Q: The target is the HicB-like antitoxin of toxin-antitoxin system domain-containing protein: MPVKYELIIYWSESDQAFIVEVPELPGCMADGQTYVEAVTNAEIIIREWIETAQELGRDIPTPKGRLIYA
The starting binder is a nanobody, numbered sequentially along its chain: QVQLVESGGGLVQAGGSLRLSCAASGFTFRIYFMAWFRRAPGKEREFVAAILIHLGNTFYTDSVKGRFTISRDHAKNTVSLQMNSLRPEDTAVYYCAAARVFFEDNSERVYKYWGQGTRVTVSA

A: All structures and binding effects discussed here are computed predictions, not measurements.

Q: Consider F103V with R109I in the binder's CDR3. Does the pair raise, lower, or preserve binding?

A: It lowers predicted binding. Binder F103 lies against target W49, T52, A53, L56 and R58, whereas the smaller valine reaches only L56. I109 loses the arginine's contact with target L56, and the binder repositions, breaking its R30 salt bridge to target D31. Losing the ring probably matters, though the two effects cannot be separated.

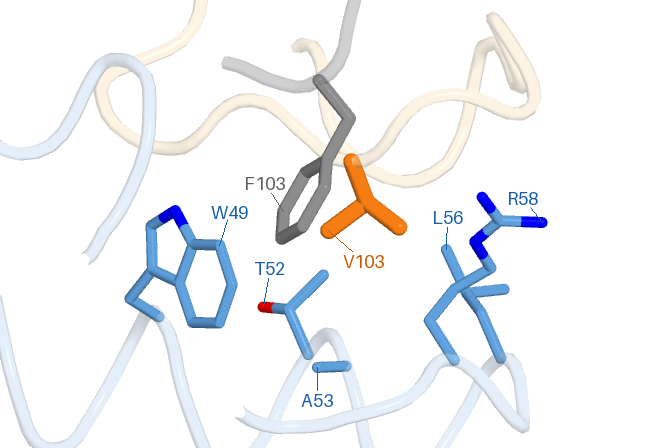
F103V is shown with the old side chain in gray, the new one in orange, and target W49, T52, A53, L56 and R58 in blue. Here and below, any dashes link polar atoms that lie close in one sampled model; some don't hold up in repeat predictions, and the text doesn't count them.

Q: Would a variant with R30N and Y32E in CDR1 bind less well than the parent sequence?

A: Yes, it is predicted to bind less well. Binder Y32 covers target M29, A30, D31 and I45 and hydrogen-bonds to D31. Glutamate keeps only the M29 contact and puts a negative charge near D31. Binder N30 reaches that aspartate's backbone but gives up the salt bridge, so attraction likely turns into repulsion.

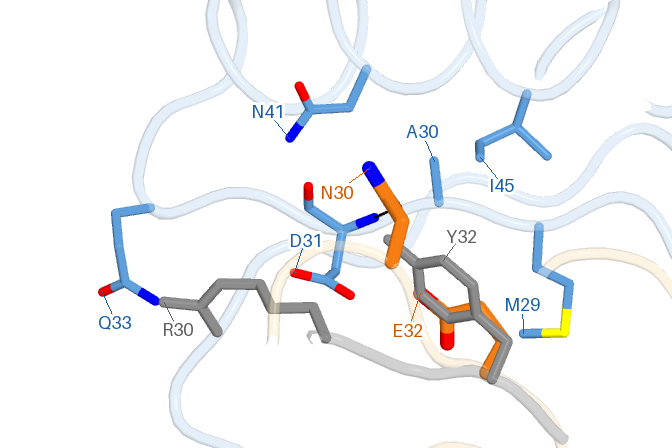
Y32E and R30N are shown with target M29, A30, D31, N41 and I45.

Q: Does combining Y32S, L55F, F102I and R109I reduce binding?

A: Yes, it reduces modelled binding. Binder S32, F55 and I109 hold none of their predecessors' contacts, and I102 loses the backbone-to-backbone hydrogen bond with target G27. With losses in all three CDRs, no single substitution can be blamed.

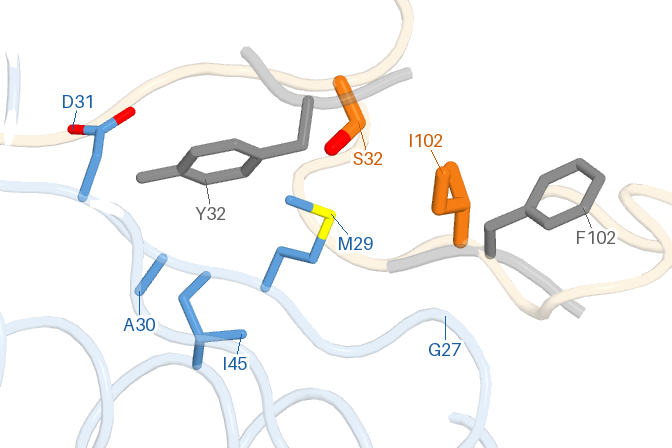
Y32S and F102I appear beside target G27, M29, A30, D31 and I45.

Q: Will the target be bound less tightly after I53L in CDR2 and V101I in CDR3?

A: Yes, less tightly, according to the prediction. Binder I101 adds target I45 to valine's contacts with E48, W49 and T52, while position 53 has little contact before or after. However, the binder settles differently, losing the R30 salt bridge and the contact between its Y32 and target M29, which may outweigh the gain.

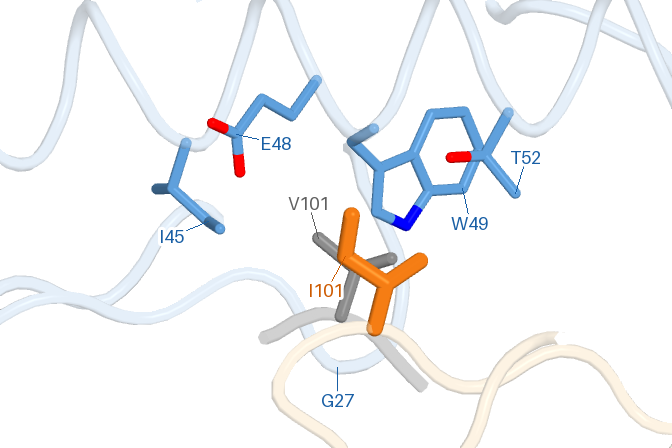
V101I is shown with target I45, E48, W49 and T52.

Q: Does pairing H54L in CDR2 with V101I leave affinity intact?

A: Predicted affinity actually increases, and this becomes the parent sequence. Binder L54 gives up histidine's hydrogen bonds to target D15 and D31 but still touches both, along with I19. Binder I101 rests against target W49 and T52, and binder L52 now meets target M29. Nonpolar packing may serve better here than those hydrogen bonds, although leucine's contribution is not isolated.

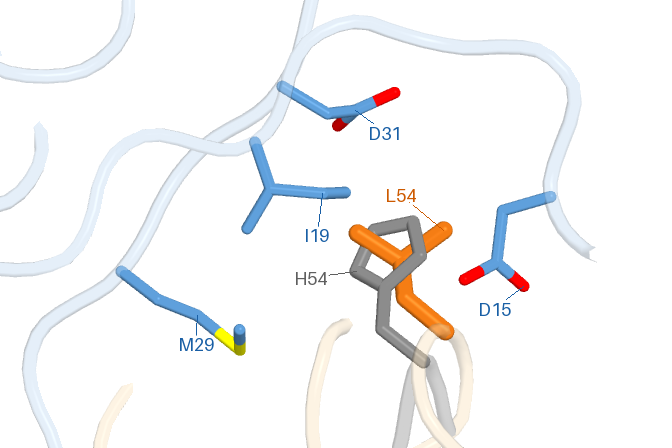
H54L is shown with target D15, I19, M29 and D31.

Q: Consider Y32N with L52F. Is binding raised, lowered, or preserved?

A: It is sharply lowered in the prediction. In the parent sequence, Y32 hydrogen-bonds to the side chain and backbone of target D31, and both Y32 and L52 touch target M29. The variant cannot be placed reliably on the target, so there are no new contacts to explain the drop.

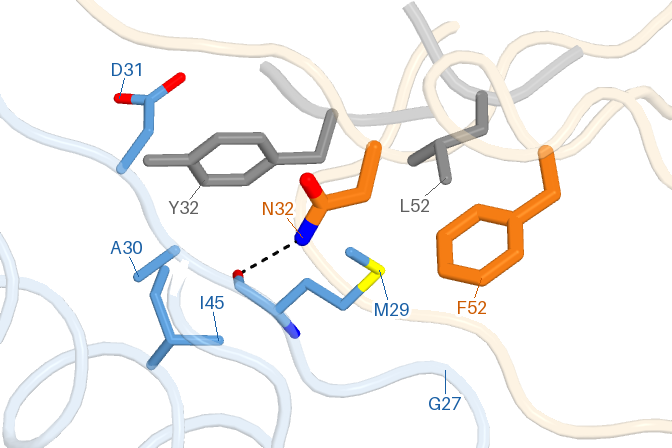
Y32N and L52F appear with target G27, M29, A30, D31 and I45.

Q: Would a variant with R30N, F33H, L55F and F102N bind less well than the parent sequence?

A: Yes, it is expected to bind far less well. The replaced residues supply a salt bridge to target D31, contacts with G27 and M29, and the backbone bond to G27. No dependable binding arrangement emerges, leaving the cause unresolved.

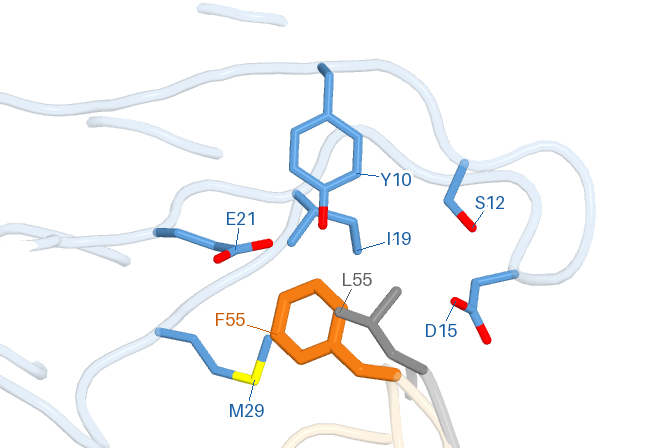
L55F is shown with the variant laid onto the parent's pose, near target Y10, S12, D15, I19, E21 and M29.

Q: Do I101P and F103P in CDR3 reduce binding?

A: Yes, they greatly reduce computed binding. Binder P101 touches target I45 instead of W49 and T52, and P103 reaches only target P26 and W49. The backbone bond from binder F102 to target G27 disappears, as does the salt bridge from binder D105 to target R58. Proline restricts backbone geometry, so the pair probably distorts the loop.

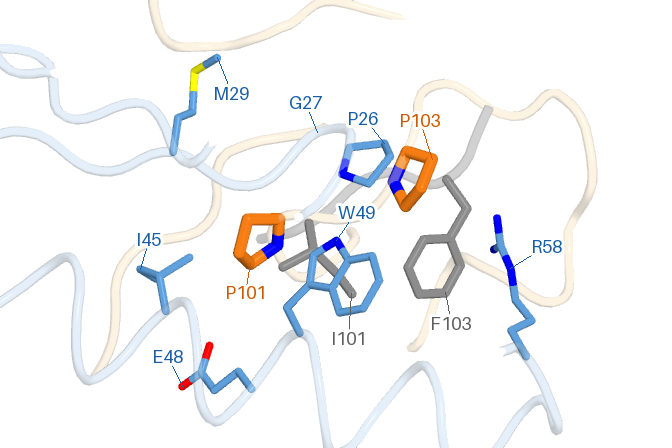
F103P and I101P are shown with target P26, G27, I45, W49 and R58.

Q: Will the target be bound less tightly after F33Y in CDR1 and S107D in CDR3?

A: No, it is predicted to be bound more tightly, and both substitutions join the parent sequence. Binder Y33 keeps the ring's contact with target G27 and adds a hydrogen bond to its backbone. Binder D107 forms a salt bridge with target R58, where serine had no lasting contact. Either addition could explain the gain, which comes despite binder R109 now lying near the similarly charged R58.

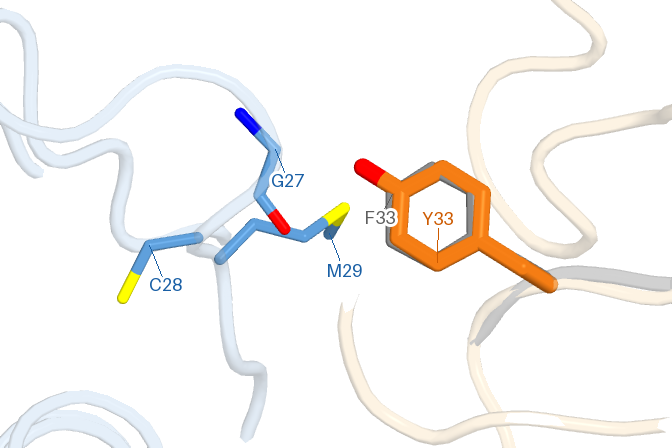
F33Y is shown with target G27, C28 and M29.

Q: Do Y33T, L54N, E104I and V110W together leave affinity intact?

A: No, predicted affinity drops steeply. Binder W110 gains contacts with target W49, T52, L56 and R58, but T33, N54 and I104 make no stable contact. The binder also moves, and its Y32 loses the bond to the target D31 backbone. The new aromatic contact apparently cannot make up for these losses.

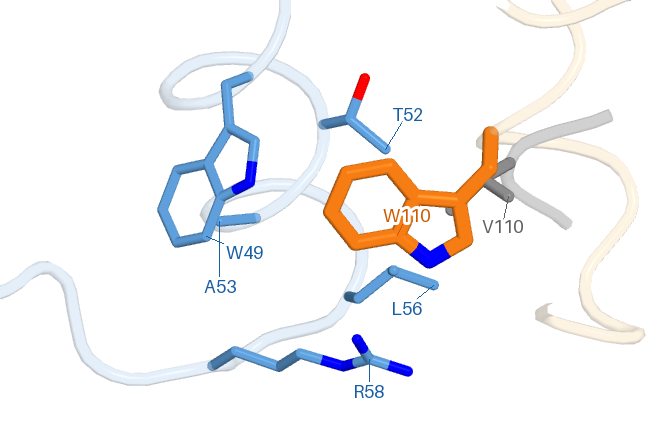
V110W appears with target W49, T52, A53, L56 and R58.

Q: Consider Y32W, L52N, E104D and R109S. Do they raise, lower, or preserve binding?

A: They lower modelled binding by a large margin. Binder W32 hydrogen-bonds to the target M29 backbone but loses tyrosine's bonds to D31 and its contact with I45. Binder N52 and S109 only graze target M29 and L56, respectively, and D104 has no steady partner. The backbone bond from binder F102 to target G27 also goes, so several losses may contribute.

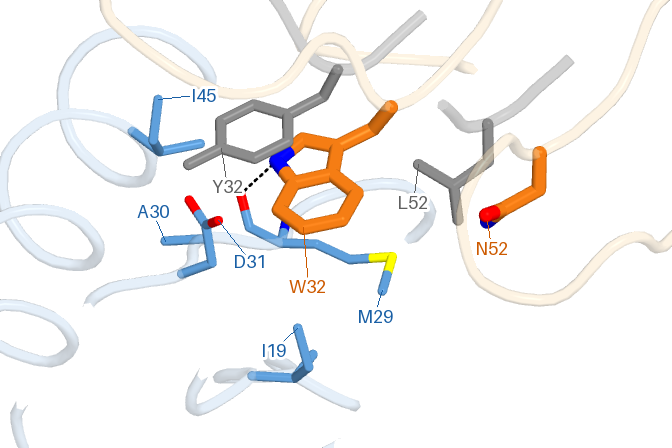
Y32W and L52N are shown with target I19, M29, A30, D31 and I45.

Q: Would the variant with R30Y and D107Y bind less well than the parent sequence?

A: Yes, less well, as computed. Both tyrosines find partners: Y30 hydrogen-bonds to target N41, and Y107 leans against target L56. But the original residues' salt bridges to target D31 and R58 are lost, suggesting that complementary charge is worth more than these new contacts.

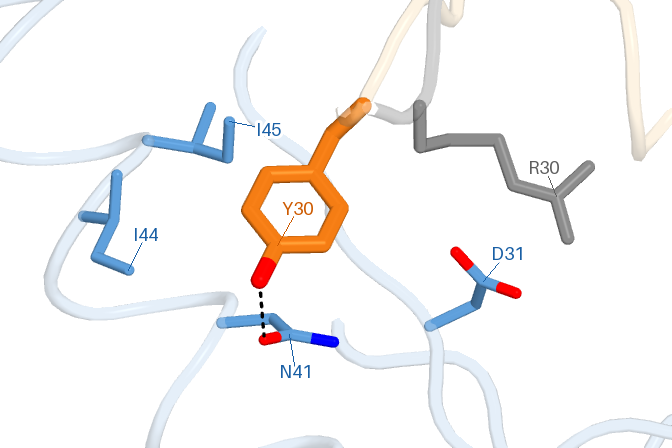
R30Y is shown with target D31, N41, I44 and I45.

Q: Does Y32A with K112R reduce binding?

A: Yes, it reduces predicted binding. Binder R112 in CDR3 gains a hydrogen bond to target T52 and a salt bridge to E55, which lysine scarcely reached. Alanine, however, keeps none of tyrosine's contacts, and neighboring Y33 loses its bond to target G27. Removing the tyrosine likely costs more than the arginine adds.

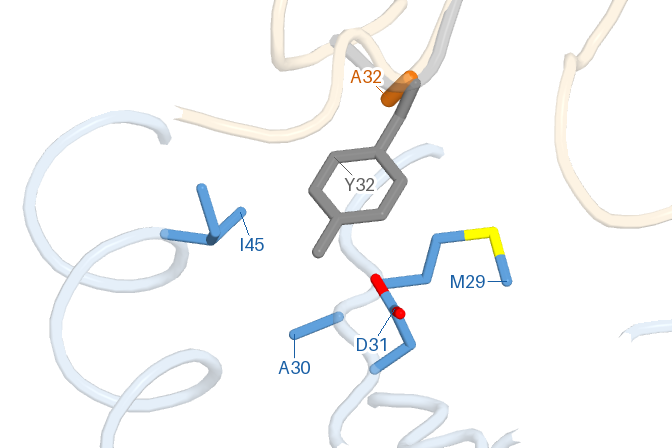
Y32A appears with target M29, A30, D31 and I45.

Q: Will the target be bound less tightly after Y32T and F102N?

A: Yes, the prediction is for looser binding. Binder T32 merely brushes target M29, and N102 lacks the backbone bond to target G27. Binder E104 picks up a hydrogen bond to that glycine, but this seems insufficient, and binder F103 also loses contact with target L56.

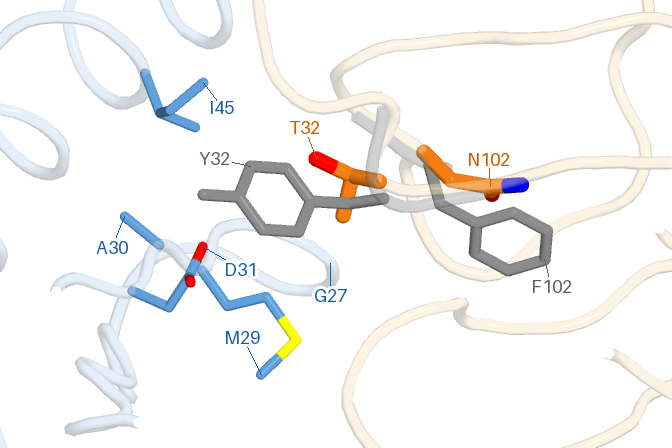
Y32T and F102N are shown with target G27, M29, A30, D31 and I45.

Q: Do F29D, I53V, N57D and F102L leave the binder's affinity intact?

A: Computed affinity actually increases, so all four enter the parent sequence. Binder positions 29 in CDR1 and 53 and 57 in CDR2 make no persistent target contact before or after. L102 keeps the backbone bond to target G27, showing that this bond needs no aromatic side chain. The contacts do not explain the improvement.

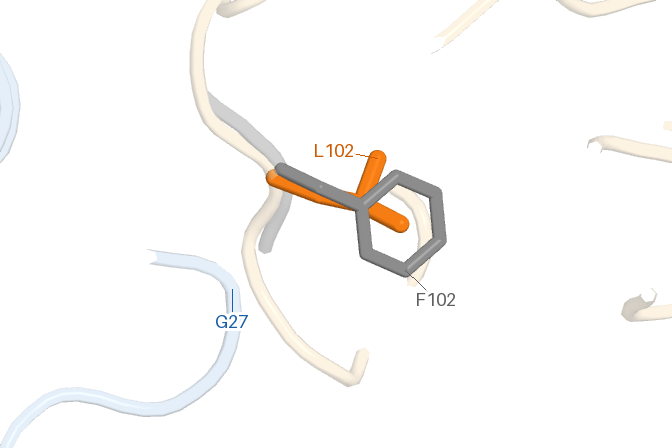
F102L is shown with target G27.

Q: Consider Y32I with L102W. Does that raise, lower, or preserve binding?

A: It lowers predicted binding substantially. Binder I32 retains only the contact with target M29, and its side chain cannot hydrogen-bond to D31. Binder W102 skims target P26, G27 and W49 without making the backbone bond. Both losses plausibly contribute.

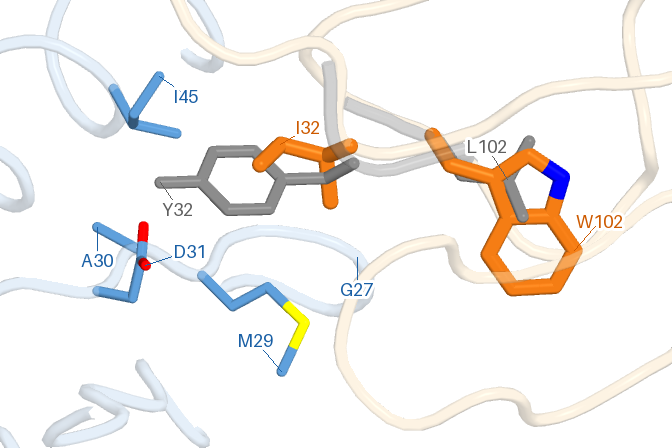
Y32I and L102W appear with target G27, M29, A30, D31 and I45.

Q: Would the variant with Y32W and L102V bind less well than the parent sequence?

A: Yes, far less well in the prediction. Here binder W32 has no stable hold on the target, and V102 loses the backbone bond to target G27. A regained contact between binder L55 and target M29 does not appear to compensate.

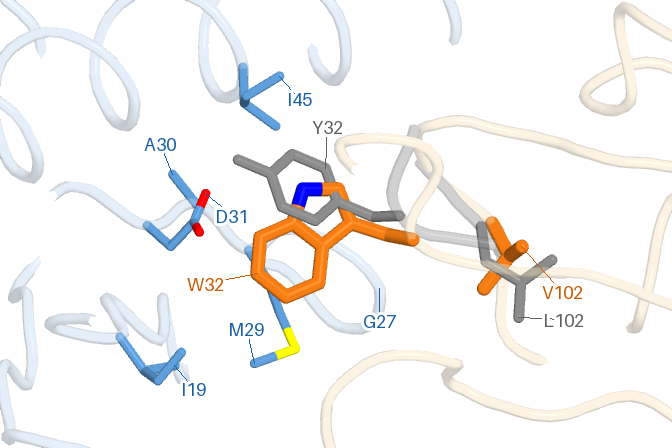
Y32W and L102V are shown with target I19, G27, M29, A30, D31 and I45.

Q: Which design is best overall?

A: It is the one carrying F29D, F33Y, I53V, H54L, N57D, V101I, F102L and S107D. It is predicted to bind far better than the starting binder, with a confidently modelled interface. Its sequence is: QVQLVESGGGLVQAGGSLRLSCAASGFTDRIYYMAWFRRAPGKEREFVAAILVLLGDTFYTDSVKGRFTISRDHAKNTVSLQMNSLRPEDTAVYYCAAARILFEDNDERVYKYWGQGTRVTVSA

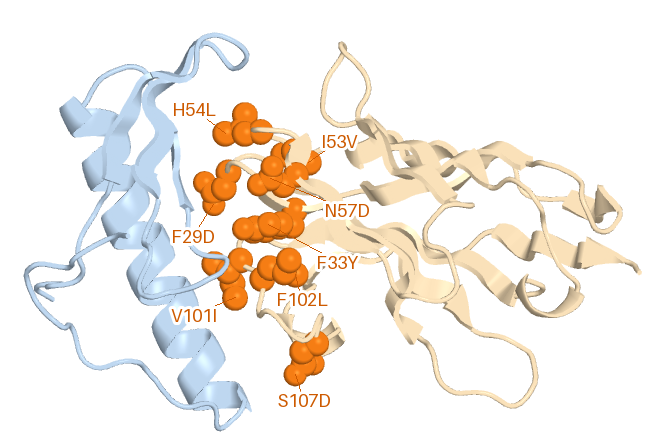
The final complex is shown with the target in pale blue, the binder in pale orange, and side chains that differ from the start as orange spheres.

Q: What does this target want from a binder?

A: The predictions favor tyrosine at binder position 32, lying across target M29, A30 and I45 while hydrogen-bonding to D31. Every variant replacing it fares worse, although each also carries other substitutions. At target G27, they favor a hydrogen bond from binder Y33 and a backbone bond from position 102, which is seen with phenylalanine or leucine but with none of the other residues tried.

They also favor nonpolar packing in two areas: binder I101 and F103 against the target helix around W49 and T52, and binder leucines 52, 54 and 55 over the strand surface around target I19 and M29. Complementary charges complete the interface, pairing binder R30 with target D31, R100 with target E48, framework R72 with target D15, and D105 and D107 with target R58.

The predictions argue against putting a negative charge at binder position 32, shrinking F103, placing prolines at 101 and 103, or trading the salt bridges at 30 and 107 for aromatic contacts. In these variants, new contacts elsewhere do not make up for losing the hydrogen bonds from binder Y32 to target D31 or the backbone bond to target G27.